Q: What is the target, and where is its site?

A: It is a bacterial protein annotated as a ferritin, possibly a single domain. The site is mostly helical, running from Thr19, Phe23 and Val26 past Leu33, Trp37 and Asp40, and taking in Arg57, Lys60, Lys71 and Val78. Structures and binding effects here all come from computer prediction rather than measurement.

Q: These are the starting sequences.

Target: MTLTAEKEYQHIGETAGATDHDFDLVHELTRRLETLWRCDQFIANASGKPELQKFWREIKQQEQQNVKRLKELICDEVKEECF

Binder, a 71-residue minibinder: SNEEEREERLAFLRLLLAMLEAAEAWVEEKQKELIARAAEDVREEAKESYEANMETLEDVKKTVREAMAAL

Structure prediction before any mutation:
Amino acid sequence: MTLTAEKEYQHIGETAGATDHDFDLVHELTRRLETLWRCDQFIANASGKPELQKFWREIKQQEQQNVKRLKELICDEVKEECF
Amino acid sequence: SNEEEREERLAFLRLLLAMLEAAEAWVEEKQKELIARAAEDVREEAKESYEANMETLEDVKKTVREAMAAL
Repeated sequence: MTLTAEKEYQHIGETAGATDHDFDLVHELTRRLETLWRCDQFIANASGKPELQKFWREIKQQEQQNVKRLKELICDEVKEECF
Repeated sequence: SNEEEREERLAFLRLLLAMLEAAEAWVEEKQKELIARAAEDVREEAKESYEANMETLEDVKKTVREAMAAL
């Protein structure tokens, strides 16, 4: 009953701990970039509502900081050859 | 063996690169959609965001490619 969970937990031919971190970081980066586009879309949709646009810009700024930090973390991990 | 470890790392780095290239294509596609419909001031803001996002993707891809070349 746990066979599928074990396969998801244990990658065939891989050490899950070393590669899982880097995969998670890159996957999260792609999700943050998608969110940044949605922020721009929401700002555009909120034309004529400056307080709503301001809120989305605040969210966007935080996500831009997240992307910057993710880039730094990914590049550090890849350079250390932790794989 | 060292060669098996190298090939595993290369395959993994190729996976990361493929994810980044897919994200890049998605960002480019969505930029076209947004630019076609947005007011001028919003278009300029979105263009700046797009350029920053593409630079981020290029920097990460460059780092991954350099790691691949070092194997």

The first trial changes the binder's arginine 37 to lysine. What does the arginine touch?

A: Nothing consistently. The mutation makes no real difference in silico, so the starting design remains the incumbent, the best so far. Lysine finds no steady partner either.

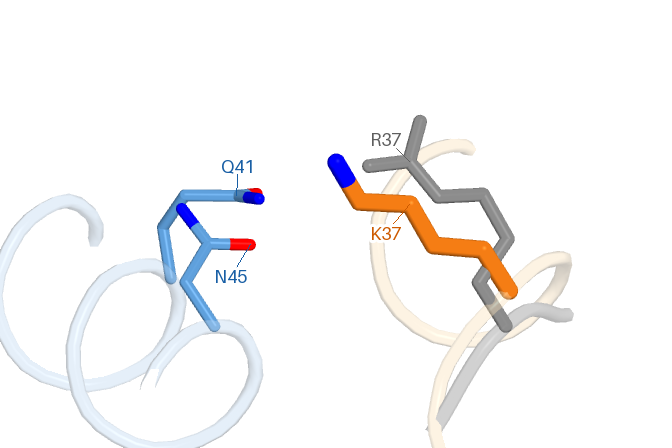
Arginine 37 to lysine near target Gln41 and Asn45, with the old side chain gray, the new one orange and target residues blue. Each close-up shows one of several predicted models, with close polar atoms joined by dashes; the description keeps to bonds found in a majority of the models.

Q: What about phenylalanine 12 to leucine?

A: The binder's ring lies against target Thr19, Asp22, Phe23 and Phe83. The mutant outperforms in silico and becomes the incumbent. Leucine keeps only Thr19 and Asp22, while binder Leu16 also reaches Asp22. A smaller residue may let the helix settle more comfortably.

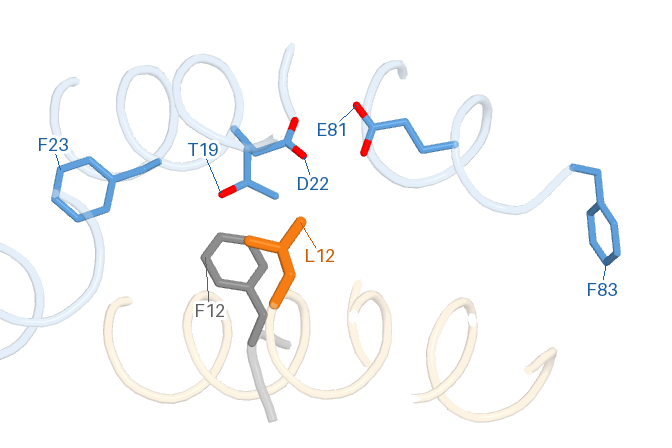
Phenylalanine 12 to leucine, with target Thr19, Asp22, Phe23 and Phe83.

Q: And that leucine 12 to asparagine?

A: Leucine meets target Thr19 and Asp22. Asparagine is predicted to bind better and is carried forward. It touches only Thr19, but farther along, binder Gln31 gains contact with target Trp37 and a hydrogen bond to Asp40, and binder Leu34 reaches target Gln41. A small polar residue may suit these partly polar surroundings and let the helix seat differently.

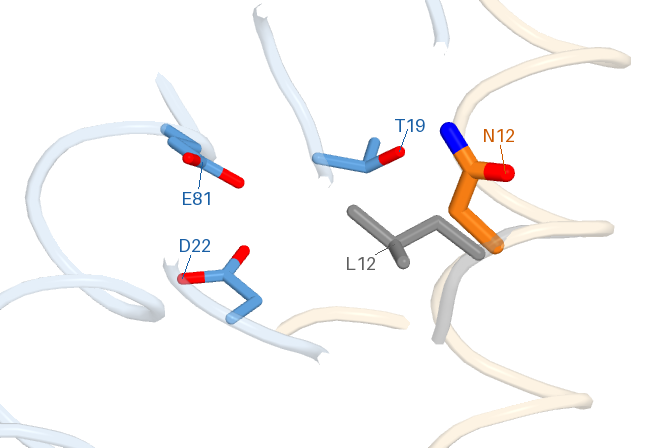
Leucine 12 to asparagine, with target Thr19 and Asp22.

Q: Serine 49 to asparagine, in the binder's second helix?

A: Serine hydrogen-bonds to target Asp40 and Lys60. The prediction is about level, and serine stays. Asparagine bonds to Asp40 and Gln64 and rests against Lys60, but binder Gln31 loses its contacts, so gains and losses may cancel.

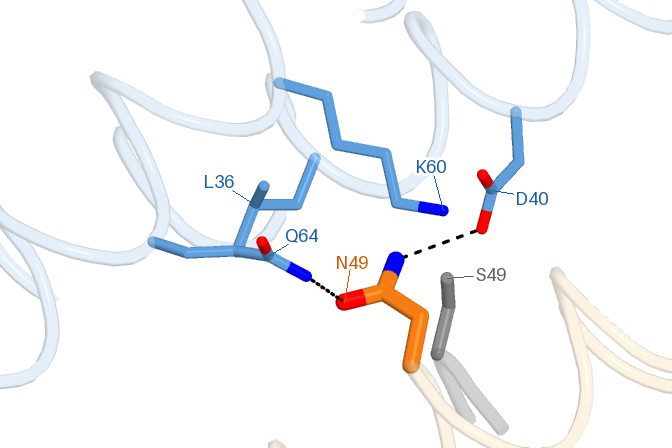
Serine 49 to asparagine, with target Asp40, Lys60 and Gln64.

Q: How does arginine 9 to tyrosine fare?

A: The arginine lies along target Glu81 and hydrogen-bonds to its backbone. Predicted binding hardly moves, and the incumbent stands. Tyrosine only grazes Glu81, which suggests this loop contact contributes little.

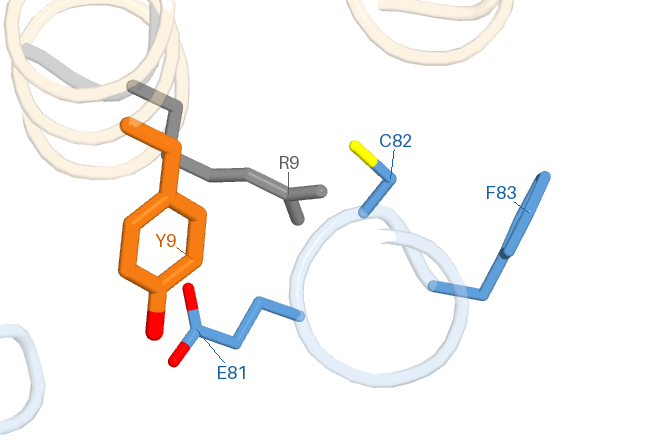
Arginine 9 to tyrosine, with target Glu81 and Phe83.

Q: Glutamate 45 to leucine?

A: The binder's glutamate forms salt bridges with target Arg57 and Lys60, while sitting near the like-charged Asp40. Leucine underperforms in silico and is dropped. It rests against target Asp40 and Ile43, but the salt bridges vanish, as does the hydrogen bond from binder Gln31. Pairing with the positive residues probably outweighs the nearby repulsion.

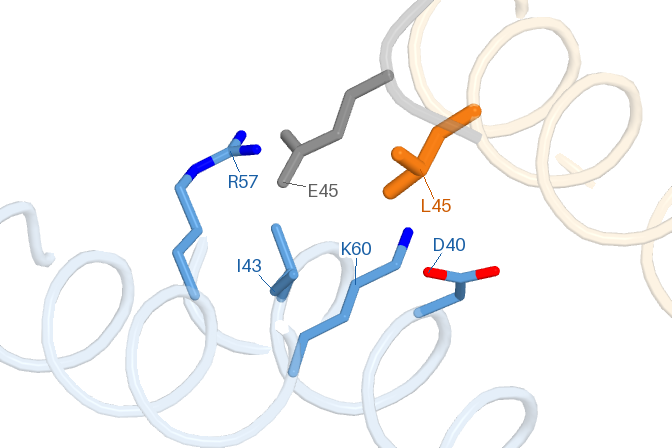
Glutamate 45 to leucine, with target Asp40, Ile43, Arg57 and Lys60.

Q: What happens with threonine 63 to tyrosine?

A: Threonine sits against target Cys75, Val78 and Lys79. The mutant ties with the incumbent in silico and is not kept. Tyrosine gives up Val78, while binder Val60 gains target Leu29 and Ile74, and binder Arg9 pairs with target Glu81. The ring seems to rearrange contacts without net benefit.

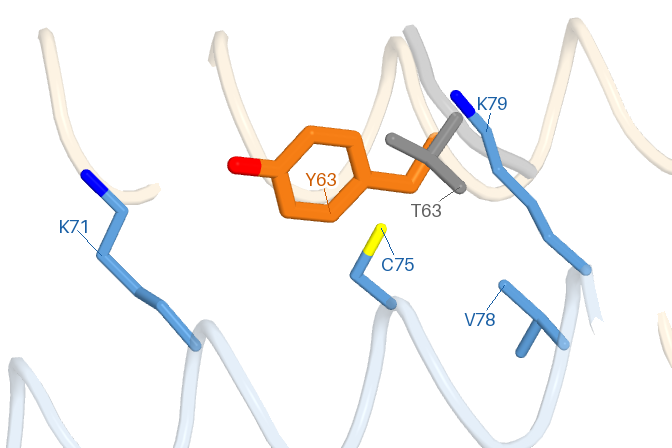
Threonine 63 to tyrosine, with target Cys75, Val78 and Lys79.

Q: Lysine 30 to phenylalanine?

A: The binder's lysine lies against target Trp37, and its backbone hydrogen-bonds to that residue. The mutant is predicted to bind far worse, so lysine stays. Phenylalanine keeps both interactions, and the contacts leave the drop unexplained. Lysine's flexibility or charge may matter beside the tryptophan ring.

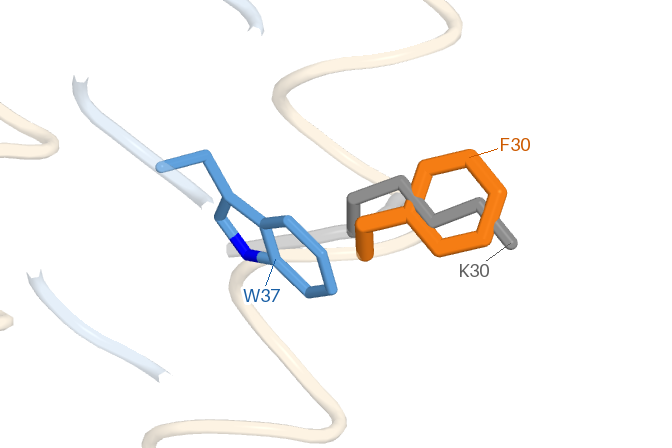
Lysine 30 to phenylalanine, with target Trp37.

Q: Leucine 34 to tyrosine?

A: The binder's leucine nestles against target Asp40 and Gln41. Tyrosine underperforms by a wide margin in silico and is discarded. It touches Gln41 and Ala44 but leaves Asp40, which also loses its hydrogen bond from binder Gln31. The ring may be too bulky here.

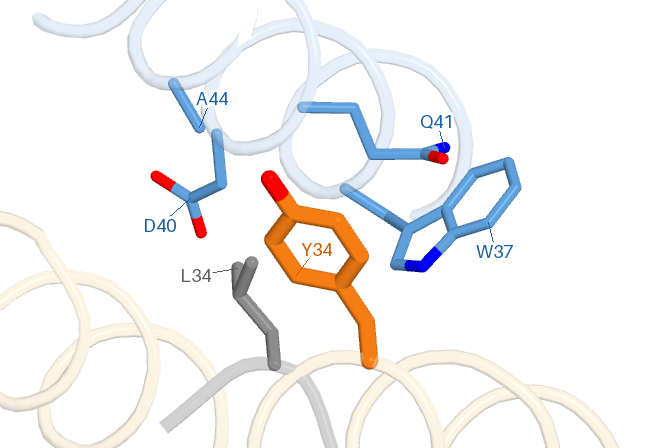
Leucine 34 to tyrosine, with target Asp40, Gln41 and Ala44.

Q: And leucine 34 to alanine?

A: Again the starting point is leucine against target Asp40 and Gln41. Alanine is predicted to bind worse, and leucine remains. The methyl group only brushes target Trp37 and Gln41, and binder Gln31 again loses its hydrogen bond. Together, these trials suggest a space fitted to a medium-sized side chain.

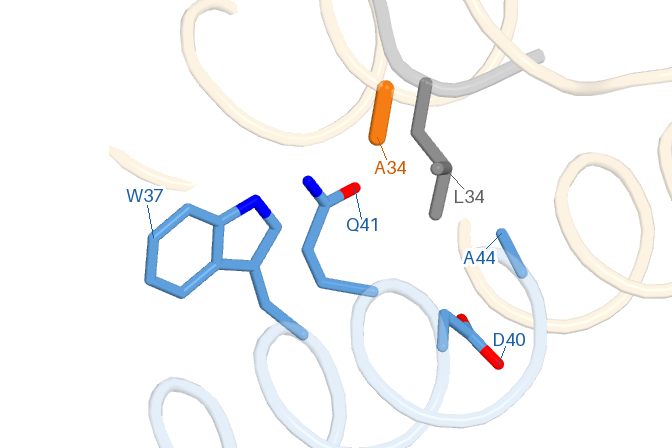
Leucine 34 to alanine, with target Trp37, Asp40 and Gln41.

Q: What about glutamine 31 to tyrosine?

A: The binder's glutamine touches target Trp37 and hydrogen-bonds to Asp40. Tyrosine outperforms it in silico, giving a new incumbent. It lies against both residues and hydrogen-bonds to Asp40 and the Trp37 backbone, while binder Arg37 gains a bond to target Asn45. A broad ring tipped with a hydroxyl probably suits this pairing of an aromatic and an acid.

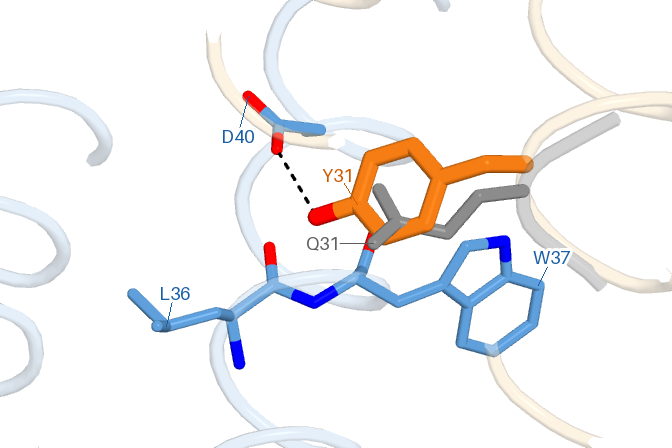
Glutamine 31 to tyrosine, with target Trp37 and Asp40.

Q: Leucine 15 to tyrosine?

A: This binder leucine touches target Phe23. The computed result is much the same, so the incumbent holds. Tyrosine meets Phe23 too, apparently to no advantage, and binder Asn12 slips off target Thr19.

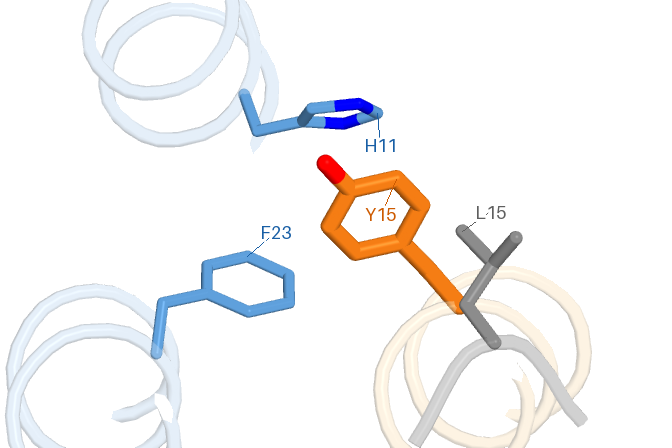
Leucine 15 to tyrosine, with target His11 and Phe23.

Q: Arginine 9 to alanine?

A: In this incumbent, the arginine hydrogen-bonds to the backbone of target Val78. Predicted binding is essentially unchanged, and arginine stays. Alanine has no lasting contact, which again suggests the position carries little weight.

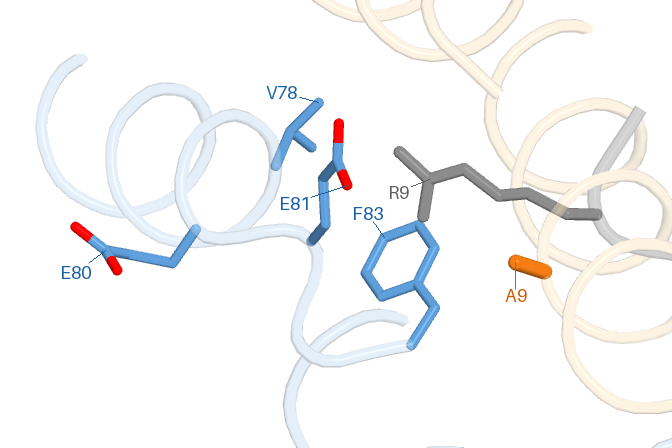
Arginine 9 to alanine, with target Val78 and Glu81.

Q: How does tyrosine 31 to glutamate compare?

A: The tyrosine contacts and hydrogen-bonds to target Trp37 and Asp40. Glutamate underperforms in silico, so tyrosine is retained. It still touches Trp37, but the hydrogen bonds go, including that from binder Arg37 to target Asn45. Its negative charge now sits near Asp40, where repulsion probably adds to the cost.

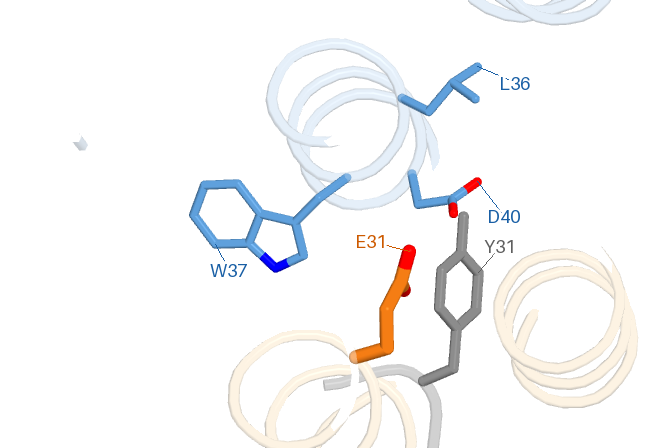
Tyrosine 31 to glutamate, with target Trp37 and Asp40.

Q: Arginine 37 to glutamate?

A: The binder's arginine hydrogen-bonds to target Asn45. Reversing the charge is neutral in silico and is not adopted. Glutamate has no regular partner, so that bond looks dispensable.

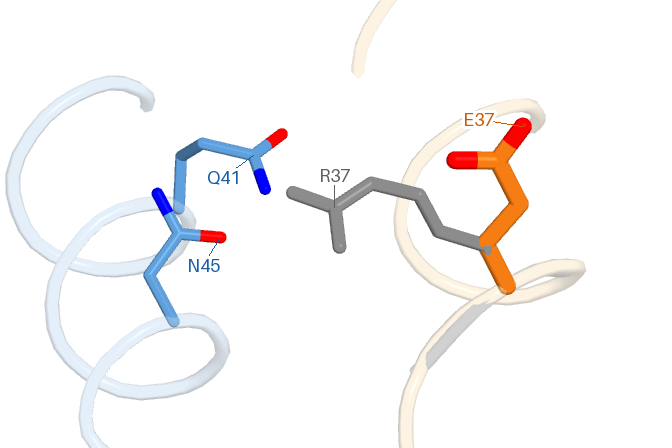
Arginine 37 to glutamate, with target Gln41 and Asn45.

Q: Leucine 15 to phenylalanine?

A: Leucine rests against target Phe23. The two designs are predicted to bind about equally, leaving the incumbent in place. Phenylalanine keeps that contact and, like tyrosine, seems to offer nothing extra.

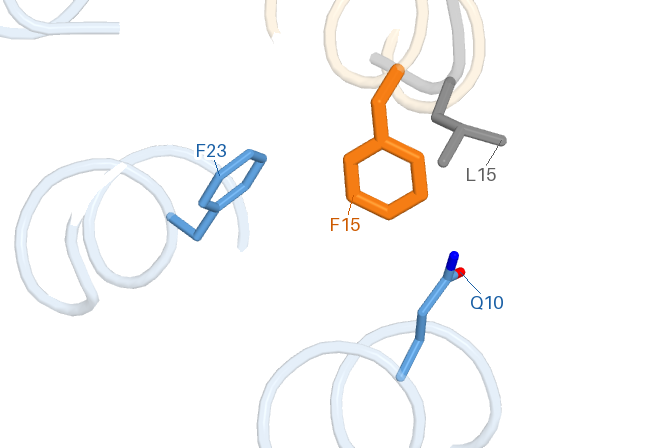
Leucine 15 to phenylalanine, with target Gln10 and Phe23.

Q: Leucine 16 to lysine?

A: The binder's leucine touches target Asp22, Phe23 and Val26. No clear change is predicted, and leucine stays. Lysine reaches the same residues, perhaps because its hydrocarbon stem can stand in for leucine, but forms no salt bridge with Asp22.

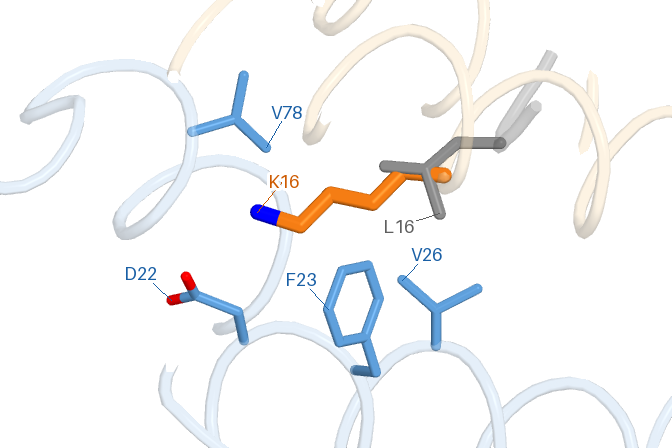
Leucine 16 to lysine, with target Asp22, Phe23 and Val26.

Q: Threonine 63 to valine?

A: Threonine contacts target Cys75, Val78 and Lys79. Valine performs about as well in silico and is not carried forward. Similar in shape, it keeps those neighbors, so the hydroxyl appears unnecessary.

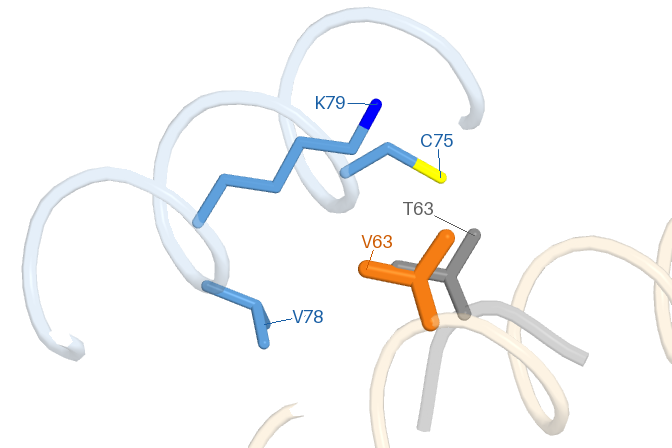
Threonine 63 to valine, with target Cys75, Val78 and Lys79.

Q: Serine 49 to aspartate?

A: The binder's serine hydrogen-bonds to target Asp40 and Lys60. The prediction comes out about even, and the incumbent stands. Aspartate forms a salt bridge with Lys60 but brings negative charge against Asp40, and these effects may offset each other.

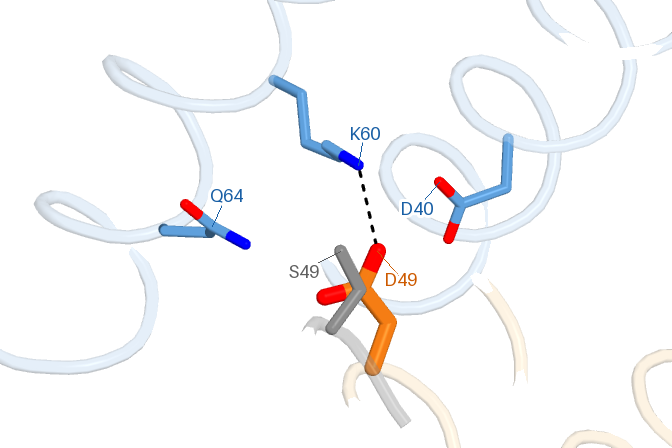
Serine 49 to aspartate, with target Asp40, Lys60 and Gln64.

Q: Which design is best overall?

A: The one carrying phenylalanine 12 to asparagine, reached by way of leucine, and glutamine 31 to tyrosine. It far outperforms the start in silico, with a confidently predicted interface.

Final binder: SNEEEREERLANLRLLLAMLEAAEAWVEEKYKELIARAAEDVREEAKESYEANMETLEDVKKTVREAMAAL

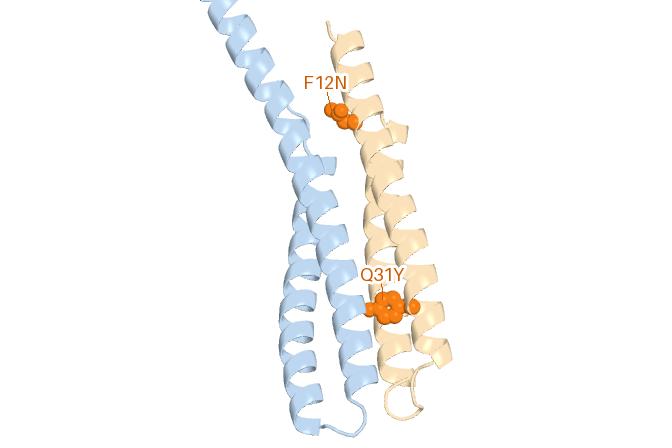
The final complex, with the target pale blue, the binder pale orange and side chains that differ from the start as orange spheres.

Q: What does this target want from a binder?

A: The predictions point chiefly to the patch around target Trp37 and Asp40. There they favor lysine at binder position 30, a hydrogen-bonding aromatic such as tyrosine at 31, and medium-sized leucine at 34. They also favor an acid at binder 45, facing target Arg57 and Lys60, and a small polar residue at binder 12, beside target Thr19.

Binder Met19, Leu20, Ala23, Trp26 and Leu57 supply hydrophobic contacts along the target's Phe23 to Trp37 stretch, though their importance is untested. Binder positions 9, 15, 16, 37, 49 and 63 tolerate the substitutions tried, without predicted gain. The predictions argue against aromatic rings at binder 12, 30 and 34, shrinking 34 to alanine, an acid at 31, and trading the charge at 45 for a hydrophobic side chain.